The site on this penicillinase repressor from Halobacteria mixes leucine, valine and tryptophan side chains with acidic and amide groups, mostly on helices. A binder has to cover the greasy surface without stranding the polar groups beside it.

Target: MTMRDQIWNAALEQLVAKGKFKAAEVMDELDLSERQRQTVRRTLRQLEEQGWLSRESKQSGIWRLGKKGRMLLNVSEDTIDESRE

Starting nanobody: QVQLVESGGGSVQAGGSLRLSCAASGNSFGNIVMGWFRQGPGKEREGVASIRRFDGRTYYTDSVKGRFTISQDNAKNTIYLQMNSLKPEDTAMYFCAGQLLLTSDYLRTSSYDYWGRGTQVTVSS

Co-folded model of the target and the binder:
């Protein structure tokens, strides 16, 4: 498994549990050090560019499932709304 | 809950073809990887083919390579198994399965969380 796959799995677990996550939660899940923070952030931005993840803005630290991810995983708008807060 | 519904099974002569479909429905994260498994008479369930739906990577057991093709239609949340050059030993109940997390082995039964009821494929000599 690649680092991208591992980050994706950790993000998915947070999205299932809470509907959102911060990069720090992915790092904690994978037991990553601060040295790896930029790699995690870069990977999350790539997933956002591809439509799998989304943020309200580029300054936001809160990640959610993107439009493509919602379509692939058949996740409704109501489920997303409940987990936004 | 993810629900998986297989269709397309039936009886054919050796050398023939069938196309199986598996539609995924429900509001869940349980179908990021999907696959086909089969169980023949007196045999254990074995992986046949699988697909990582987000990037389209496919995996096949050796006995079906070159004869079977897995594909997907993400707009319909459906995967397919095109089975060509069928042999009597392909006779089995075929199951669709789904899993949430990425792994290192996509043909392992124990990795899959959701299962359909199966569709029978019978290949006569």
């Amino acid at each position: 498994m690649t680092m991208r796959d591992q980050i994706w799995n950790a993000a998915l677990e947070q999205l299932v549990a809470k509907g959102k996550f911060k990069a720090a939660e992915v790092m904690d899940e994978l037991d990553l050090s601060e040295r790896q923070r930029q790699t995690v952030r870069r990977t999350l931005r790539q997933l956002e560019e591809q439509g799998w993840l989304s943020r309200e803005s580029k300054q936001s630290g809160i990640w959610r499932l993107g439009k493509k991810g919602r379509m692939l995983l058949n996740v409704s708008e109501d489920t997303i709304d409940e987990s936004r807060e | 809950q993810v629900q998986l519904v297989e269709s397309g099974g039936g009886s054919v002569q050796a050398g023939g073809s069938l196309r199986l479909s598996c539609a995924a429905s429900g509001n869940s994260f349980g179908n990021i990887v999907m696959g086909w498994f089969r169980q023949g008479p007196g045999k254990e369930r074995e992986g046949v083919a699988s697909i990582r739906r987000f990037d389209g990577r496919t995996y096949y057991t050796d006995s079906v390579k070159g004869r079977f093709t897995i594909s997907q239609d993400n707009a319909k949340n459906t995967i397919y198994l095109q089975m060509n050059s069928l042999k009597p030993e392909d006779t089995a109940m075929y199951f669709c399965a789904g899993q949430l997390l990425l792994t290192s082995d996509y043909l392992r039964t124990s990795s899959y969380d959701y299962w359909g009821r199966g569709t029978q494929v019978t290949v006569s000599s």

All structures and binding outcomes here are computational estimates, and none has been measured. Residues are numbered sequentially along each chain. Mutations are always in the nanobody, and each variant is built on and compared with the reference, the best design so far.

The first variant combines F29V and I32F in CDR1 with L101S in CDR3. Phe29 rests on the target's Val16, Leu65, Leu73 and Val75, Ile32 on its Trp8 and Leu73, and Leu101 on its Asn9 and Glu13. With these mutations in place, the binder is predicted to underperform the reference by far. No reliable pose emerges, and the blame cannot be divided among three altered contacts.

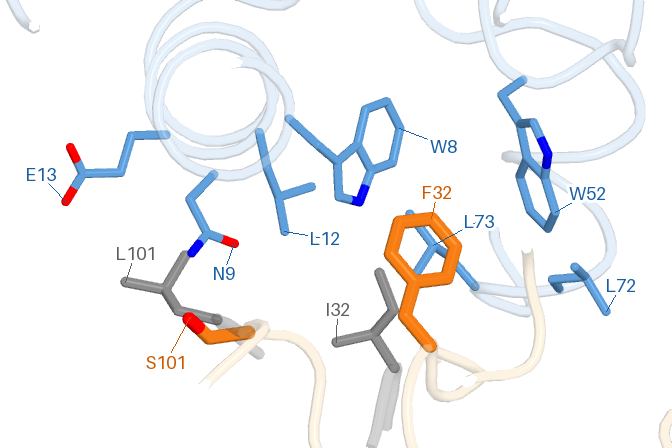
I32F and L101S near the target's Trp8, Asn9, Glu13 and Leu73, with old side chains gray, new ones orange and target residues blue. Here and below, any dashes link polar atoms that lie close in one sampled model; the text counts only contacts that most of the models share.

F29E comes with L102Y, which replaces a CDR3 leucine lying against the target's Asp5, Trp8 and Asn9 and hydrogen-bonding to Asn9 through its backbone. The pair yields a weaker predicted grip, and placement is uncertain. Burying a carboxylate in Phe29's hydrophobic niche would be costly, though the tyrosine may also contribute.

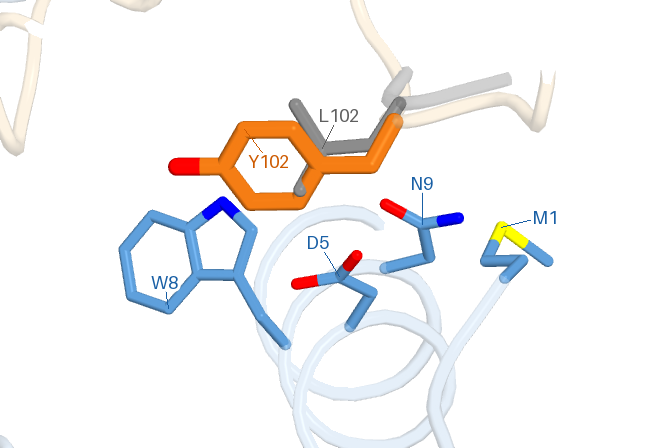
L102Y beside the target's Asp5, Trp8 and Asn9.

F29G removes the ring from that niche, while T103Y enlarges a CDR3 residue that only grazes the target's Met1. Predicted recognition is poorer. The binder finds no dependable position, plausibly because glycine leaves the niche empty.

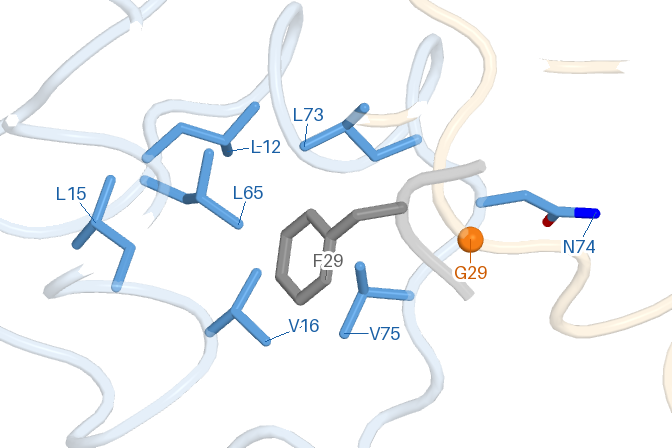
F29G among the target's Val16, Leu65, Leu73 and Val75.

N31W, R52N and L102N alter all three loops. Asn31 brushes the target's Leu72 and Leu73, Arg52 in CDR2 forms a salt bridge with its Asp5, and Leu102 covers its Trp8. The modelled binder falls far below the reference. With no credible pose, added bulk, lost charge and lost packing all remain suspects.

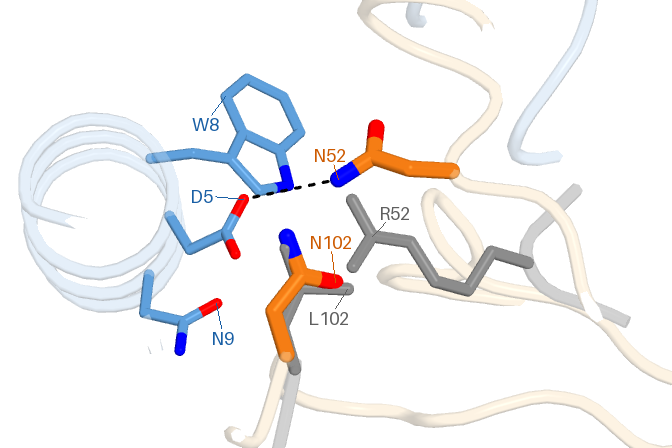
L102N and R52N near the target's Asp5, Trp8 and Asn9.

L102G alone strips away the side chain lying on the target's Asp5, Trp8 and Asn9. It yields a far weaker predicted grip, and the pose is unresolved. Glycine can still make a backbone hydrogen bond, so the leucine's packing, or its steadying of the loop, probably matters.

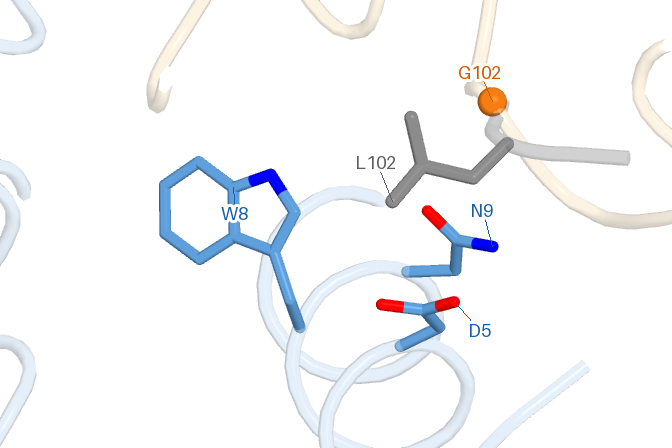
L102G beside the target's Asp5, Trp8 and Asn9.

N27D puts a charge on a CDR1 residue that hydrogen-bonds to the target's Thr79. Predicted recognition is about the same, and Asn27 stays. Aspartate keeps the bond, as suits a similarly shaped acceptor.

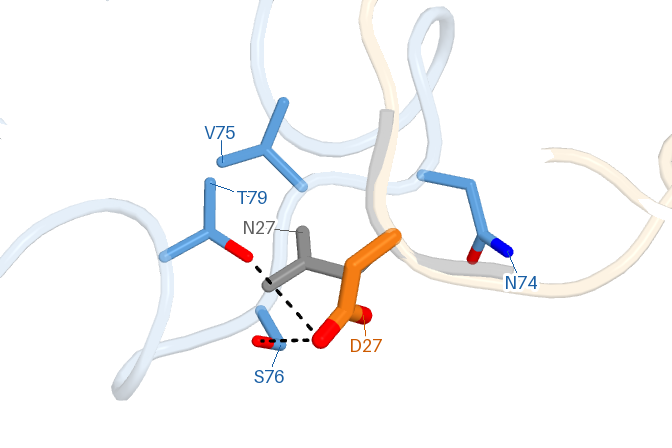
N27D near the target's Thr79.

L102E and T103I change the CDR3 neighbors that cover the target's Asp5, Trp8 and Asn9 and skim its Met1. The binder is expected to underperform the reference badly. No pose is trustworthy, but glutamate would plausibly repel Asp5 and cover Trp8 poorly.

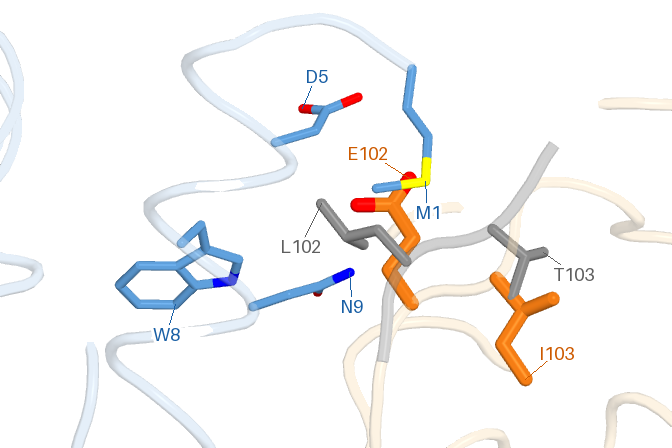
L102E and T103I, laid onto the reference pose, near the target's Met1, Asp5 and Trp8.

N31S shortens the CDR1 residue at the edge of the target's Leu72 and Leu73. It yields a firmer predicted grip and becomes the reference. Ser31 has no lasting target contact, so the contacts do not explain the gain.

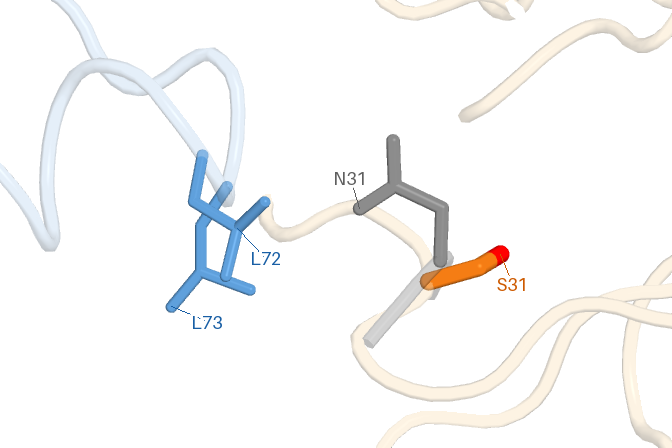
N31S beside the target's Leu72 and Leu73.

G26L, G30F and I32H all fall in CDR1. The backbones of Gly26 and Gly30 hydrogen-bond to the target's Asn74 and Leu73 respectively, and Ile32 touches its Trp8. Predicted recognition is far poorer, with no convincing pose. Replacing two glycines may strain the loop, but no mutation is isolated.

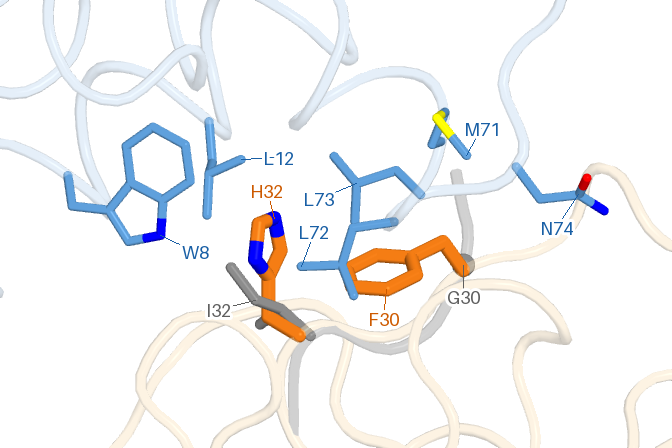
I32H and G30F, laid onto the reference pose, near the target's Trp8, Leu73 and Asn74.

The next variant carries S28R, G30Y and L101I. Ser28 skims the target's Leu73, Asn74 and Val75, Gly30 bonds to its Leu73 backbone, and Leu101 lies on its Asn9, Leu12 and Glu13. The binder is predicted to trail the reference. Arg28 stays peripheral, Tyr30 meets Leu73 and hydrogen-bonds to Asn74, and the binder's Phe54 reaches the target's Arg4. However, the Gly30 backbone bond is gone and Ile101 only grazes Asn9, losses that may outweigh the additions.

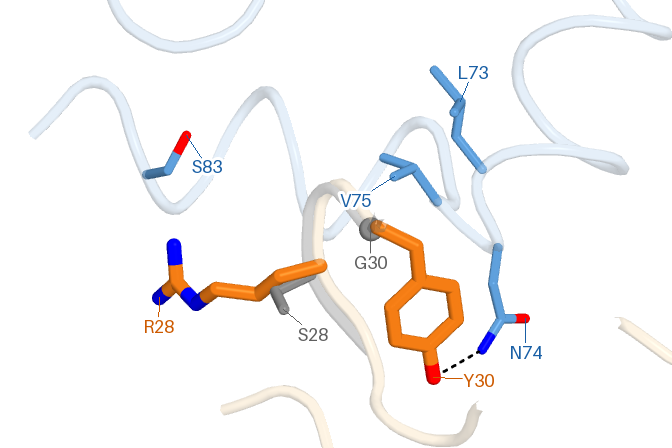
S28R and G30Y along the target's Leu73, Asn74 and Val75.

G26S adds a small side chain where the binder's backbone bonds to the target's Asn74. The predicted grip is about as firm, and Gly26 stays. The bond survives, suggesting that serine fits but adds little.

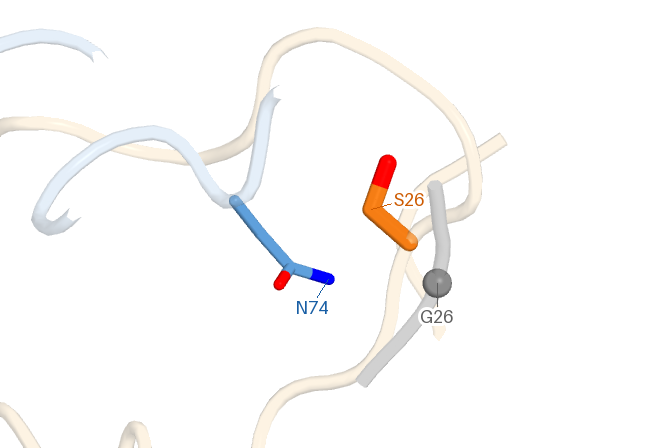
G26S beside the target's Asn74.

L100W, L101V and L102P replace the CDR3 leucines that together cover the target's Asp5, Trp8, Asn9, Leu12 and Glu13. Predicted recognition is far poorer, and the binder cannot be placed reliably. All three shapes change, and proline also lacks the backbone NH that could bond to Asn9.

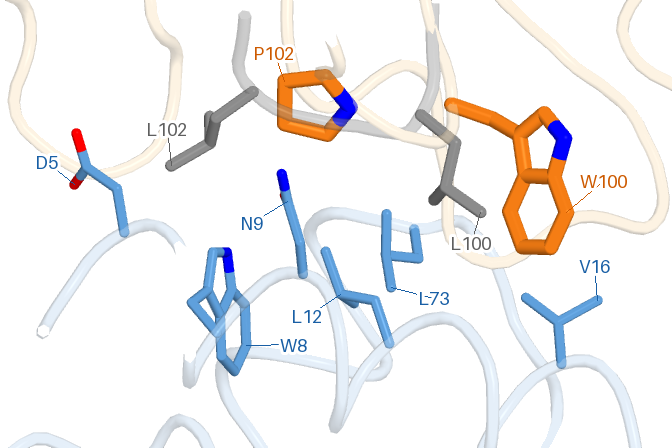
L102P and L100W, laid onto the reference pose, near the target's Trp8, Asn9 and Leu12.

S28N enlarges the residue skimming the target's Leu73, Asn74 and Val75. The modelled binder roughly matches the reference, so Ser28 stays. Asn28 leans on Asn74 and forms a backbone-to-backbone bond with Leu73, showing that added contacts need not bring a predicted benefit.

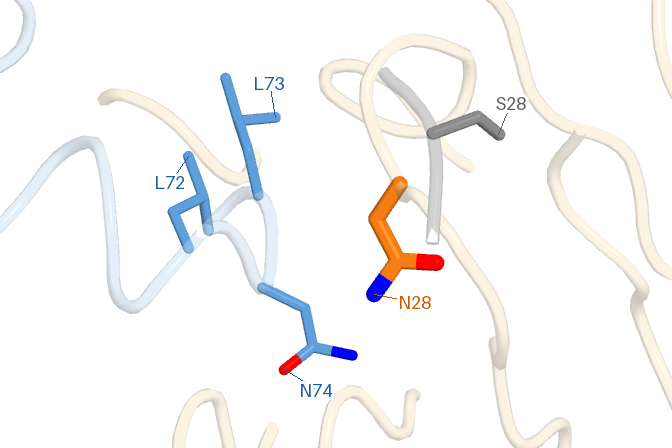
S28N near the target's Leu73 and Asn74, with the old binder laid onto the new pose.

F29Y and F54M change two aromatics. Phe29 now sits on the target's Leu15, Val16, Leu73 and Val75, and Phe54 in CDR2 on its Trp8 and Trp52. The pair yields a much firmer predicted grip and is carried forward. Tyr29 keeps those contacts, adds Leu12 and Leu65, and hydrogen-bonds to the Leu15 backbone, while Met54 retains both tryptophans. Fuller packing around the tyrosine is a plausible cause, but flexible methionine may also fit better.

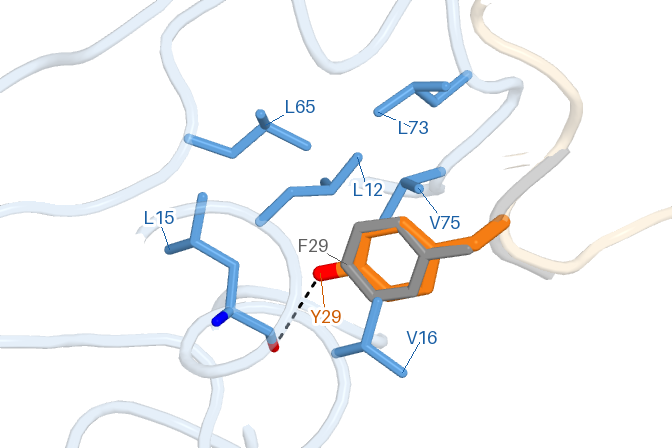
F29Y among the target's Leu12, Leu15, Val16, Leu65 and Leu73.

S28L, I32H and R52V follow. Ser28 brushes the target's Leu73 and Asn74, Ile32 rests on its Trp8, Leu72 and Leu73, and Arg52 pairs with its Asp5. Predicted recognition is better, and all three mutations join the reference. Leu28 lies on Leu73, and His32 hydrogen-bonds to Trp8 while touching Leu12 and Leu73. Val52 makes no lasting contact, but the binder's Arg57 takes over the Asp5 salt bridge and its Leu100 reaches Val16.

Tyr29 gains a backbone bond with Leu73 while giving up its Leu15 bond and Val75 contact, and Gly26 loses its bond to Asn74. The benefit may come from this whole rearrangement. Evidently I32H, seen earlier alongside two glycine replacements, can work in a different setting.

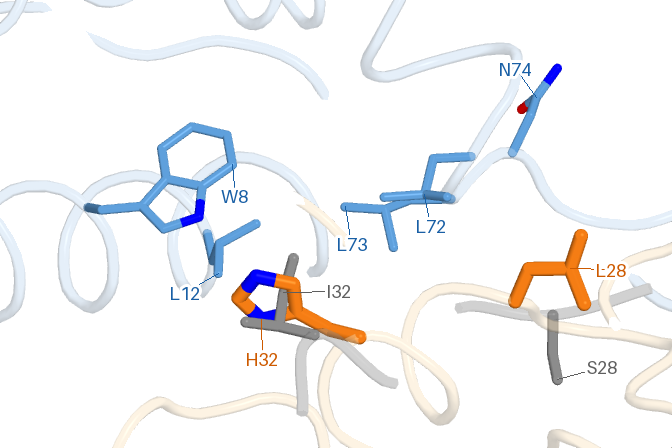
I32H and S28L near the target's Trp8, Leu12 and Leu73.

L102R alone puts a positive charge on the residue covering the target's Asp5, Trp8 and Asn9. The binder is predicted to fall far short of the reference, with no settled pose. Although arginine might pair with Asp5, the spot seems to need compact nonpolar packing more.

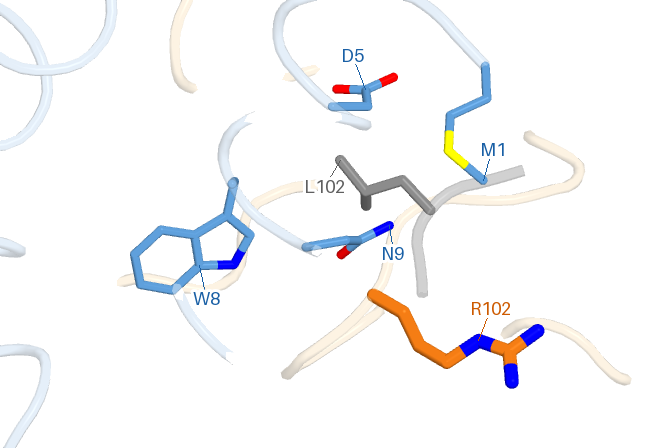
L102R beside the target's Asp5, Trp8 and Asn9.

R57K, L102N and S104Y alter the CDR2 partner of the target's Asp5, the leucine on its Trp8, and a CDR3 serine grazing its Met1. They yield a far weaker predicted grip and no reliable placement. Lysine preserves the charge, so losing Leu102 is the likelier cause, though it is not isolated here.

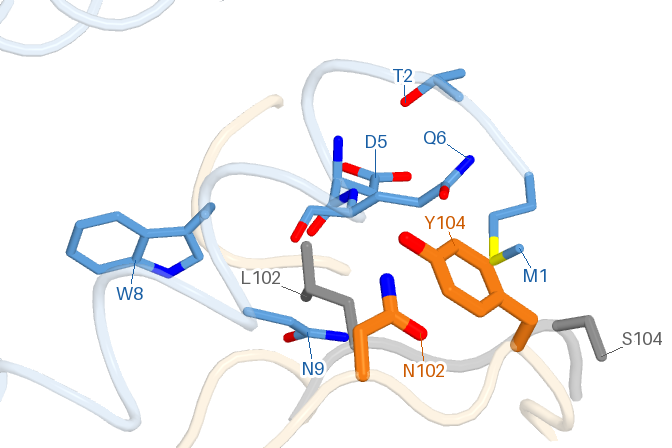
L102N and S104Y near the target's Met1, Asp5, Trp8 and Asn9.

L28T and Y29F change the residue on the target's Leu73 and its neighbor among the target's Leu12, Val16, Leu65 and Leu73. Predicted recognition is poorer. Thr28 hydrogen-bonds to the backbone of Leu73 and Asn74, and the binder's Arg53 to that of Leu72. Phe29 picks up Val75 but loses the Leu73 backbone bond, and both it and His32 leave Leu12. The new polar contacts apparently fail to repay these losses.

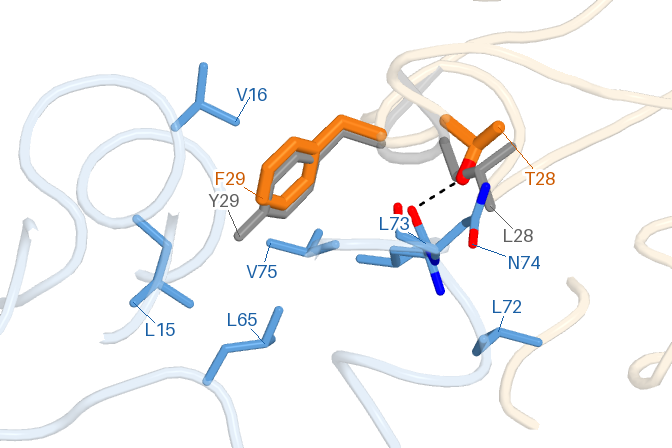
Y29F and L28T near the target's Val16, Leu65, Leu73 and Asn74.

Y29W, R53I and L102H replace the tyrosine in the hydrophobic niche, a CDR2 arginine resting on the target's Leu72, and the leucine on its Trp8. The modelled binder underperforms the reference by far, and its pose shifts. Trp29 only grazes the target's Val75 and Ile53 its Trp52. His102 keeps the Asn9 bond but leaves Trp8 to lie on Met1 and Asp5. The binder's His32 and Met54 gain Asn9 and Arg4 respectively, while Leu28 and His32 lose Leu73 and Leu100 loses Leu12. Tryptophan may be too large for the niche, though the other mutations could also drive the shift.

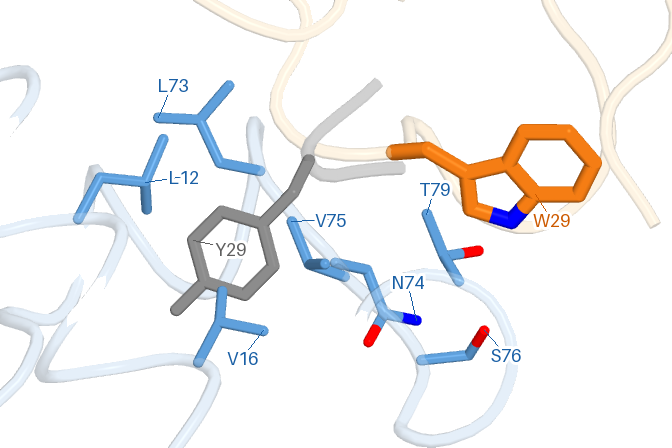
Y29W near the target's Leu12, Val16, Leu73 and Val75.

The best design carries S28L, F29Y, N31S, I32H, R52V and F54M. It has a confidently modelled interface and is predicted to bind far better than the starting nanobody.

Final sequence: QVQLVESGGGSVQAGGSLRLSCAASGNLYGSHVMGWFRQGPGKEREGVASIVRMDGRTYYTDSVKGRFTISQDNAKNTIYLQMNSLKPEDTAMYFCAGQLLLTSDYLRTSSYDYWGRGTQVTVSS

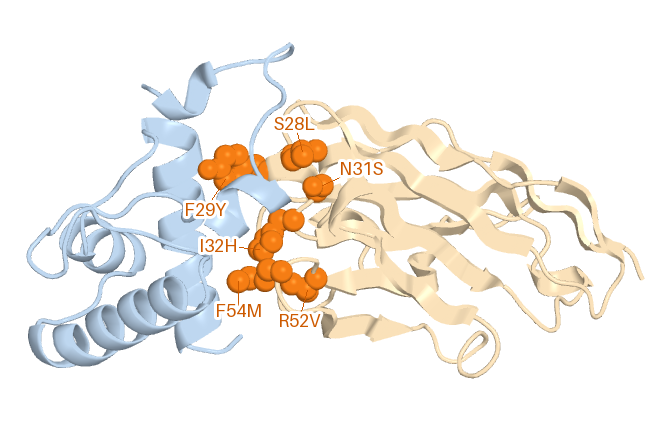
The final complex, with the target pale blue, the binder pale orange and side chains that differ from the start as orange spheres.

The predictions favor leucine at binder position 102, against the target's Asp5, Trp8 and Asn9. Every variant replacing it fares worse, including those with glycine or arginine alone. Leu100 and Leu101 extend that cover over the target's Leu12, Val16 and Glu13, though neither is tested alone.

In CDR1, the favored combination is Tyr29 among the target's Leu12, Val16, Leu65 and Leu73, Leu28 on Leu73, a small serine at 31, and His32 bonding to Trp8. In CDR2, Met54 covers the target's Trp8 and Trp52, Arg53 rests on its Leu72, and Arg57 pairs with its Asp5. The binder's own framework Asn74 also touches Leu72. Conservative changes at binder positions 26 and 27 make little predicted difference. On evidence from combined mutations, the predictions argue against small, charged or oversized residues at 29, bulk at Gly30, and trading hydrophobic cover for peripheral hydrogen bonds.